The target is an autophagy-related protein from Paramecium.

Target sequence: MNAQTKSSFKERHTLEERIKLYQTKQLAYPSKILIILEQFIDSSSTSQLQQQHIIKRCAADPEQLMVTFEGDISLLFKKKIPKAQHISLFFFINNVLPQKDQTMGQLQKKMQDQEDGFLYIQVKSLETLGSL

Starting minibinder: SNLSDAEIDRLLEAYMNSEDSFIPDGFARVLDDPKKKSQLRDLIREMGAVNLDQIRVATLKFKDMQQ

This is the structural model for those sequences.
């Protein structure tokens, strides 16, 4: 029963549903950058913790720096991953590592989804212990 | 009618775990800081928030007050 493929936010929702959600949440979170945060599934990384397709939804101030946002999210993920004190998180937008000194508002303007408006950020976790 | 700290903490946890909630930036740090968390509880209690949508409004207001 555990052979099901984990699904992304875009696989769970039609374009029409995502547009409607974006418009609704813009009203509920005025002046915020609306972010769909997903764990990036690396097919070469096989975890015995049962990889979960974690989708989190975030509302960030436009002036918030990407580096600070990454720190906030790292805190959330480390609390949810037991025994994970030595895991590094990498944040990708449209398959690119963003520059840490960009604001969330700048990233939204450059990289928001062209069809639904959300800013999609993918998180990949890697061991930080290096070669040892 | 006044919620205990434990009841407010359960609402905050439910808000954090809700699939439909958009978590404000910095919210995890608020919950990790006992002084800020206590201030947020006081605001939630003052506003009479008892459901997740009302918690959303309270957290946004709290963030604005941090300016």
């Amino acid at each position: 029963m555990n052979a099901q493929t984990k699904s992304s936010f875009k696989e769970r929702h039609t374009l029409e549903e995502r547009i409607k959600l974006y418009q609704t949440k813009q009203l509920a979170y005025p002046s915020k950058i609306l972010i769909i945060l997903e764990q990036f599934i690396d097919s070469s990384s096989t975890s015995q913790l049962q990889q979960q397709h974690i989708i989190k939804r975030c509302a960030a101030d436009p002036e918030q720096l990407m580096v600070t946002f990454e720190g906030d999210i790292s805190l959330l993920f480390k609390k949810k991953i037991p025994k994970a004190q030595h895991i590094s998180l990498f944040f990708f937008i449209n398959n690119v590592l963003p520059q840490k000194d960009q604001t969330m508002g700048q990233l939204q303007k450059k990289m928001q989804d062209q069809e639904d408006g959300f800013l999609y950020i993918q998180v990949k976790s890697l061991e930080t212990l290096g070669s040892l | 009618s006044n919620l205990s700290d434990a009841e407010i903490d359960r609402l905050l946890e439910a808000y954090m775990n809700s699939e439909d909630s958009f978590i404000p930036d910095g919210f995890a740090r608020v919950l990790d800081d006992p002084k800020k968390k206590s201030q947020l509880r006081d605001l939630i209690r003052e506003m009479g928030a008892v459901n997740l949508d009302q918690i959303r409004v309270a957290t946004l207001k709290f963030k604005d007050m941090q300016q």

All structures and binding effects described here are computed, not measured.

## Design 1: A28->R

Q: In helix 2 of the starting binder, our first parent, A28 rests against the target's L75 and L76. What does A28->R do?

A: Predicted binding is far weaker, and the binder can no longer be placed reliably. A long, charged side chain probably cannot fit where a methyl group meets two leucines.

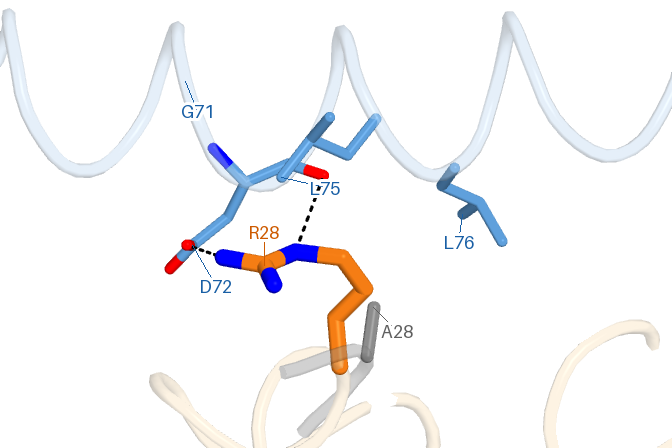
A28->R, with the old side chain in gray, the new one in orange and target residues G71, D72, L75 and L76 in blue. In every panel, a dashed line is a polar contact in that particular model; the text counts only contacts that most of the models share.

## Design 2: P24->D

Q: The binder's loop residue P24 only grazes target A59. How does P24->D fare?

A: It scores far below the parent. The aspartate forms a salt bridge with target K32, but binder F22 and G26 lose contact with target I36 and D72, respectively. Proline may matter mainly for holding the loop in shape.

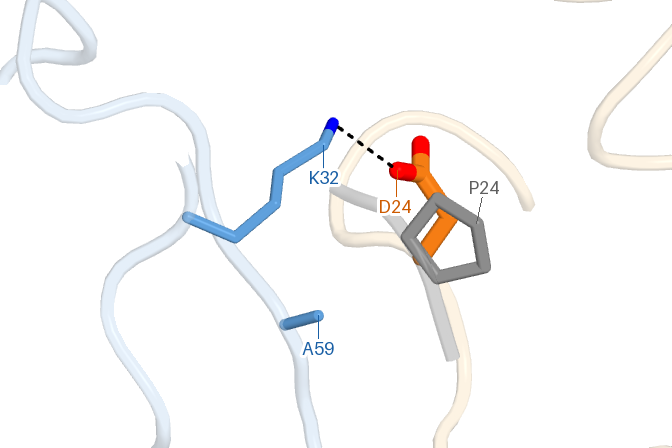
P24->D beside target K32 and A59.

## Design 3: F22->W

Q: In the same loop, F22 nestles among target K25, Y29, L34, I36, R57, C58 and F118. What happens with F22->W?

A: The modelled interface deteriorates sharply. Tryptophan keeps most of those neighbors but loses I36 and a backbone hydrogen bond to Y29, while binder R56 loses its contacts too. The larger ring seems to seat differently in the pocket.

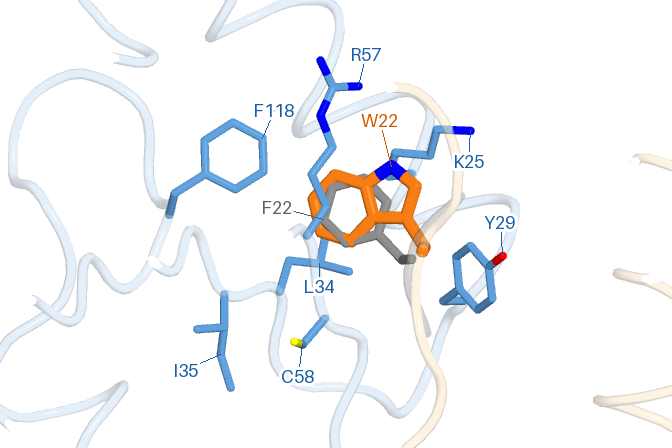
F22->W among target K25, Y29, L34, R57, C58 and F118.

## Design 4: L60->G

Q: L60, in the binder's helix 4, leans on target Y29. What is the effect of L60->G?

A: The calculation strongly disfavors it. Glycine makes no lasting contact with the target, so the likely cost is lost hydrophobic packing, perhaps along with a less stable helix.

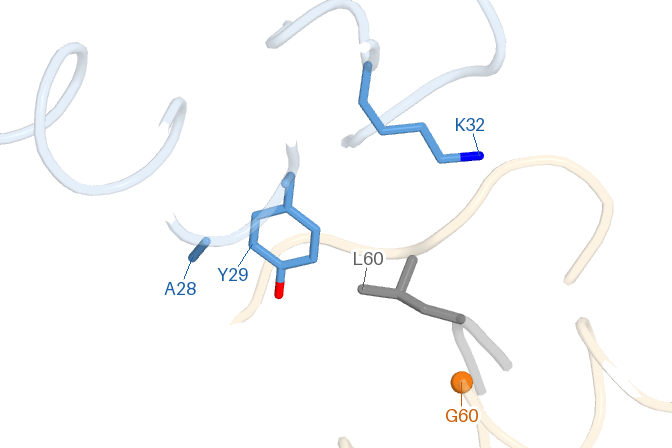
L60->G near target A28, Y29 and K32.

## Design 5: I23->E

Q: The binder's loop residue I23 forms backbone-to-backbone hydrogen bonds with R57 and A59 on a target strand. What follows from I23->E?

A: It is expected to hurt badly, and no dependable bound arrangement emerges. A charge may be poorly tolerated so close to the paired backbones, where water has limited access.

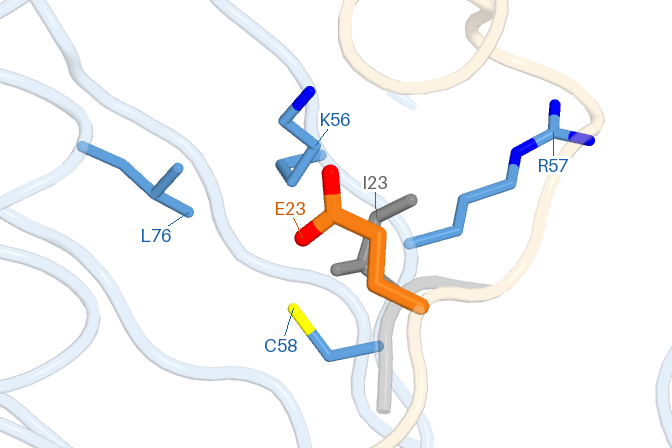
I23->E with target K56, R57, C58 and L76.

## Design 6: I23->V

Q: What about I23->V, at the same pairing with target R57 and A59?

A: Predicted binding is essentially unchanged, and the parent stays. Both backbone bonds survive. Valine, like isoleucine, is hydrophobic and beta-branched, which probably suits this extended stretch.

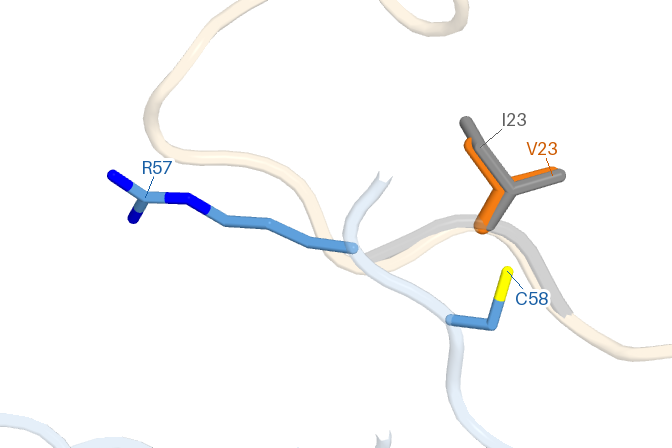
I23->V alongside target R57 and C58.

## Design 7: D20->W

Q: D20 in the binder's loop just brushes target K25 and R57. How does D20->W compare?

A: This design scores far below the parent. With no trustworthy model of the complex, the cause is uncertain, though a small acid plausibly suits those basic neighbors better than a bulky ring.

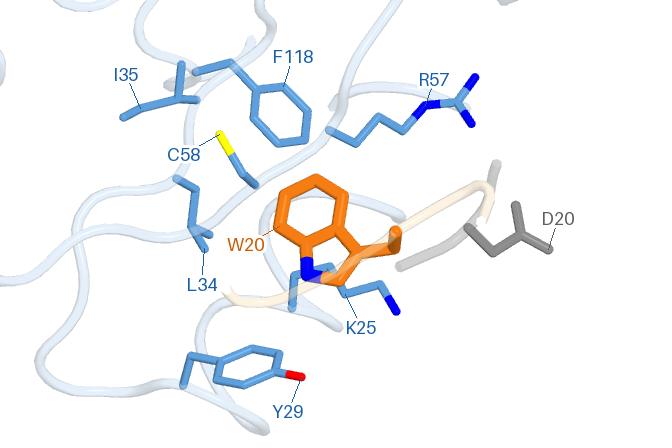
D20->W with target K25, Y29, L34, R57 and F118.

## Design 8: R29->K

Q: R29, on binder helix 2, touches target L75 and forms a salt bridge with target D72. Does R29->K matter?

A: The two score about level, so arginine stays. Lysine preserves both interactions, suggesting that either long, positive side chain will serve.

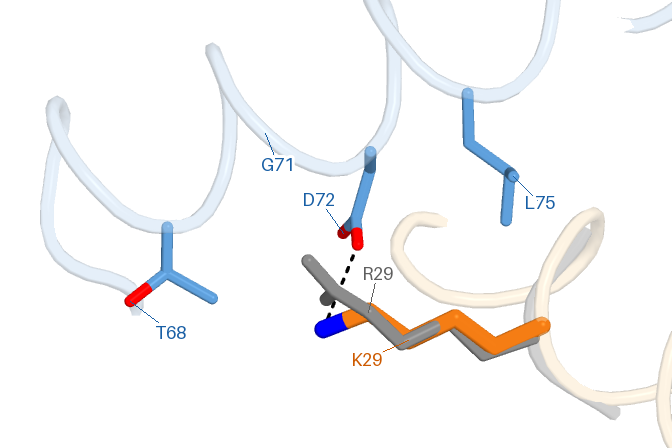
R29->K facing target T68, G71, D72 and L75.

## Design 9: D25->P

Q: The binder's loop residue D25 lies against target A60 and hydrogen-bonds to A59, D61 and Q64, close to D61's negative charge. What does D25->P bring?

A: The modelled interface improves, and this design becomes the parent. Proline gives up those hydrogen bonds and sits against target A60 and F69. Nonpolar contact, a stiffer loop and relief from charge repulsion may all contribute.

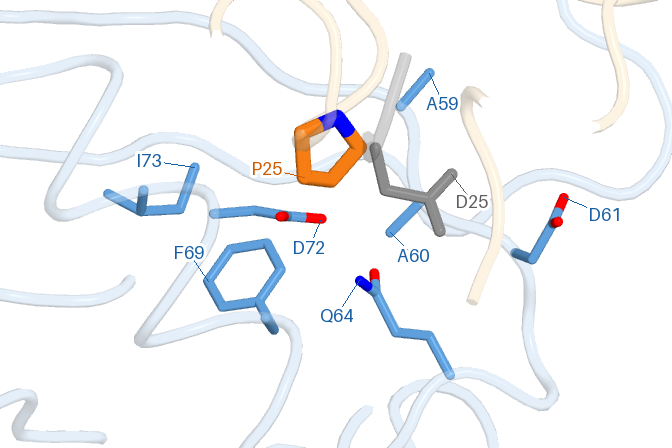
D25->P among target A59, A60, D61, Q64 and F69.

## Design 10: K36->L

Q: K36, in binder helix 3, has no persistent contact with the target. What comes of K36->L?

A: Predicted binding is much weaker. Leucine does not engage the target either, and the scattered contact changes elsewhere do not explain the drop.

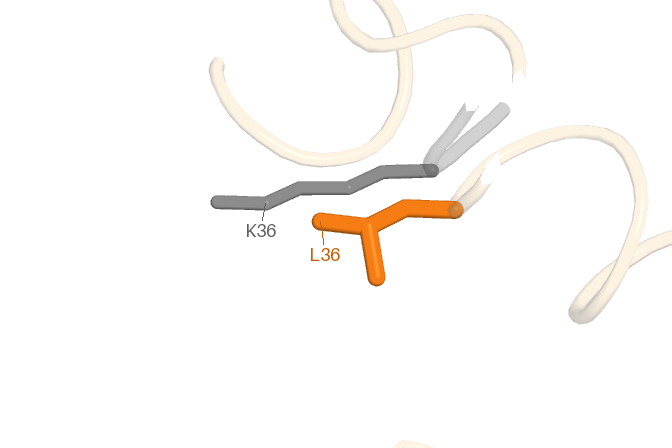
K36->L, with no target residue near enough to show.

## Design 11: E19->D

Q: The binder's loop residue E19 hydrogen-bonds through its backbone to target R57. Where does E19->D land?

A: The calculation has no real preference, and the parent keeps glutamate. Aspartate retains both the backbone bond and the charge, so side-chain length appears to matter little.

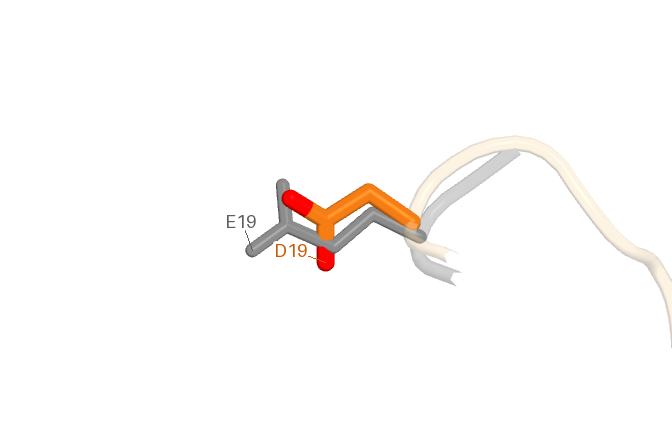
E19->D, with no target residue close enough to draw.

## Design 12: E19->I

Q: And what of E19->I, at that same backbone contact with target R57?

A: It is heavily disfavored by the calculation. The bond persists, but binder D20 loses its salt bridge to R57, and binder M16 its backbone bond to target K56. Since either acid is tolerated, this position probably prefers negative charge near the target's basic residues.

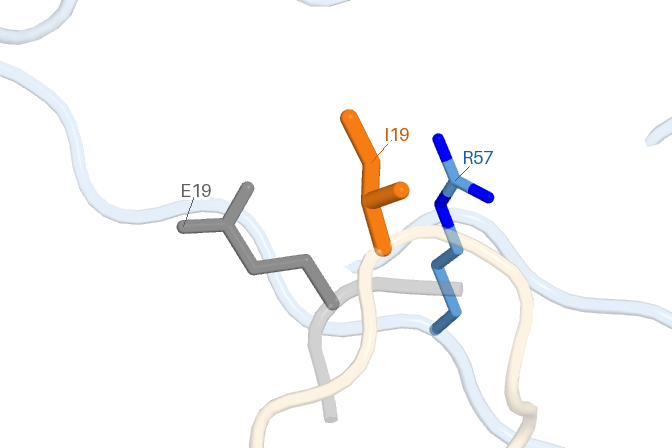
E19->I next to target R57.

## Design 13: F22->Y

Q: Binder F22 still occupies the pocket around target L34, I36 and F118, and now also touches A59. What does F22->Y change?

A: The added hydroxyl is expected to hurt greatly. Tyrosine keeps most pocket contacts but loses I36 and A59, and binder P25 parts from target F69. Together with the tryptophan result, this suggests little tolerance for extra bulk or polarity.

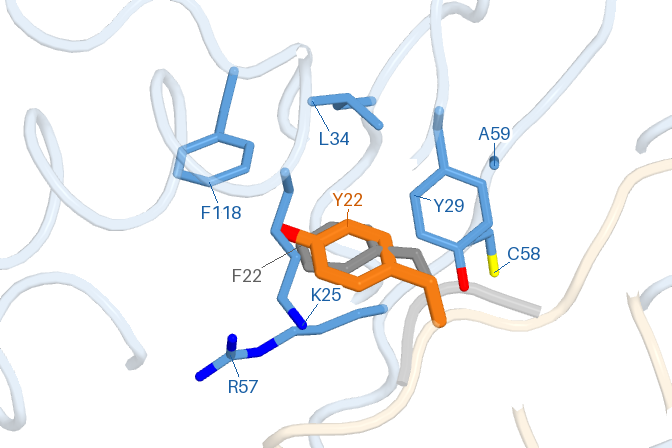
F22->Y surrounded by target K25, Y29, L34, R57, C58, A59 and F118.

## Design 14: I23->Y

Q: In this parent, binder I23 touches target L76 as well as pairing with the strand. How does I23->Y do?

A: It scores below the parent. The backbone bonds to target R57 and A59 hold, but the L76 contact disappears. A compact aliphatic side chain seems to fit better than an aromatic or charged one.

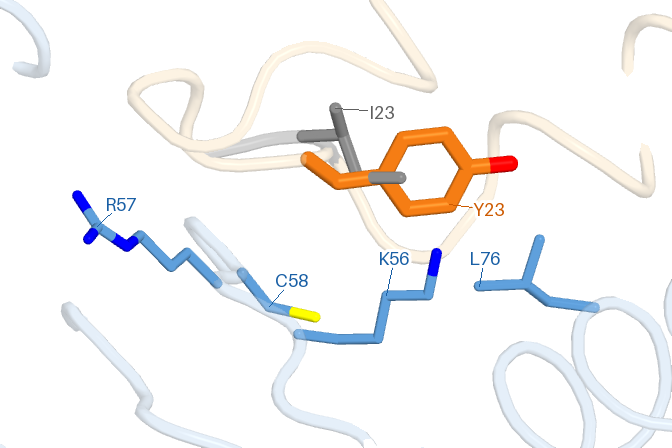
I23->Y near target K56, R57, C58 and L76.

## Design 15: R56->E

Q: R56, in binder helix 4, lies against target A28 and Y29 and hydrogen-bonds to that alanine's backbone. What happens when R56->E reverses its charge?

A: Predicted binding is stronger, making this the new parent. Glutamate forms a salt bridge with target K25 and both touches and hydrogen-bonds to Y29. Meanwhile, binder F22 trades contacts with target Y29 and I36 for one with L21. Complementing the lysine's charge is the likely benefit.

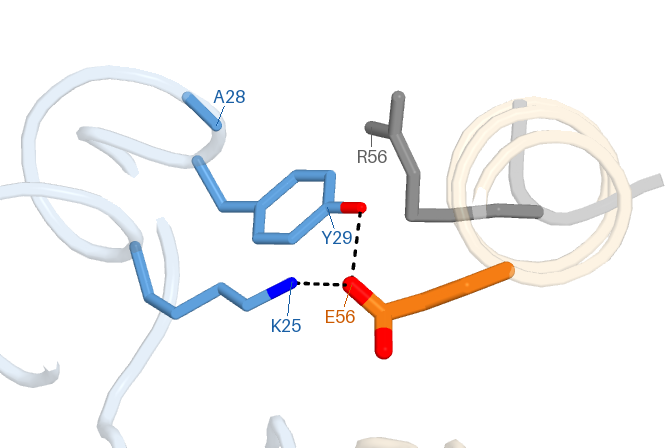
R56->E beside target K25, A28 and Y29.

## Design 16: D32->W

Q: D32, on binder helix 2, forms a salt bridge with target K79. What is the result of D32->W?

A: The modelled interface is about as good as before, and the mutation is not kept. Tryptophan lies against target L75 and K79, and this packing may offset the lost charge pair.

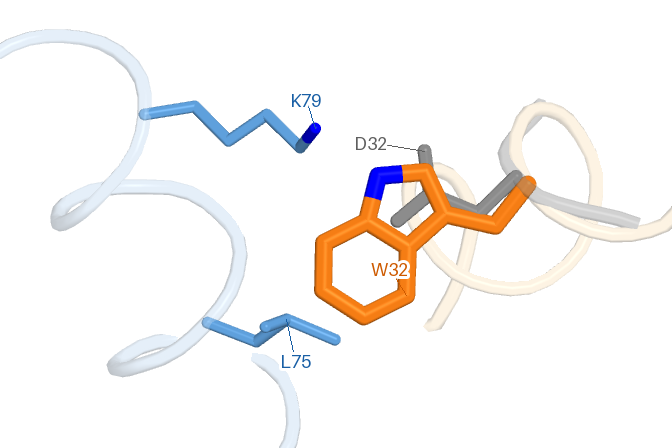
D32->W with target L75 and K79.

## Design 17: P25->Y

Q: Binder P25 now contacts target A60, F69 and I73. How does P25->Y compare?

A: Predicted binding is weaker. Tyrosine reaches target D61, Q64 and D72 and restores the backbone bond to A59, but loses I73. Binder K63 also loses its salt bridge to D61. Proline's compact, rigid ring may count for more than the added contacts.

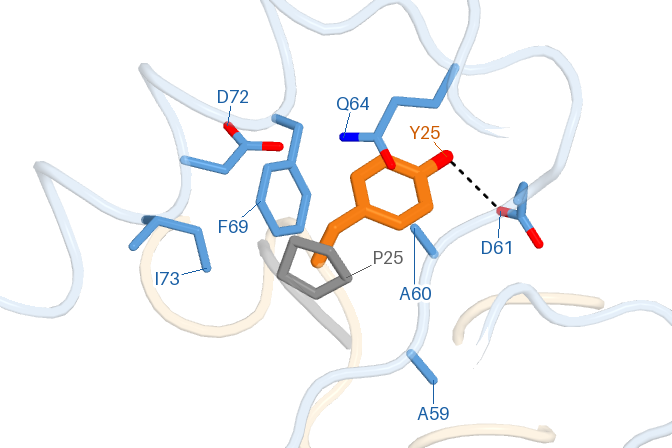
P25->Y among target A59, A60, D61, Q64, F69, D72 and I73.

## What this target wants

The best of the series is design 15, which carries D25->P and R56->E. It scores far above the start, and its interface is predicted with confidence.

Final sequence: SNLSDAEIDRLLEAYMNSEDSFIPPGFARVLDDPKKKSQLRDLIREMGAVNLDQIEVATLKFKDMQQ

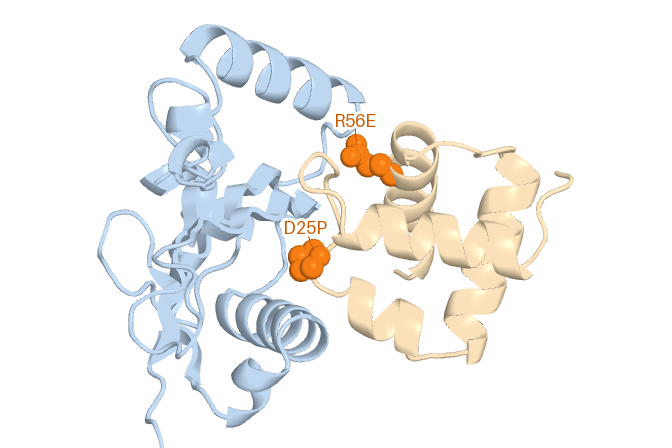
The final complex, with the target in pale blue, the binder in pale orange and the side chains from D25->P and R56->E as orange spheres.

The predictions favor a binder loop that pairs with the target's R57 to A59 strand. That loop does best with phenylalanine at 22 for the pocket by target L34 and F118, isoleucine or valine at 23, and prolines at 24 and 25. Acids at 19 and 20 complement the target's arginines, forming salt bridges with R12 and R57 in the final model.

On the binder's helices, the calculations favor a small alanine at 28 against target L75 and L76, leucine at 60 against target Y29, and glutamate at 56 opposite target K25. There is more freedom at binder position 29, which takes arginine or lysine, and at 32, which takes aspartate or tryptophan.

The modelled results argue against enlarging the ring at 22, putting glutamate or tyrosine at 23, replacing either proline, or swapping the acids at 19 and 20 for hydrophobic residues. They also disfavor arginine at 28, glycine at 60 and leucine at 36, even though that last position makes no steady contact with the target.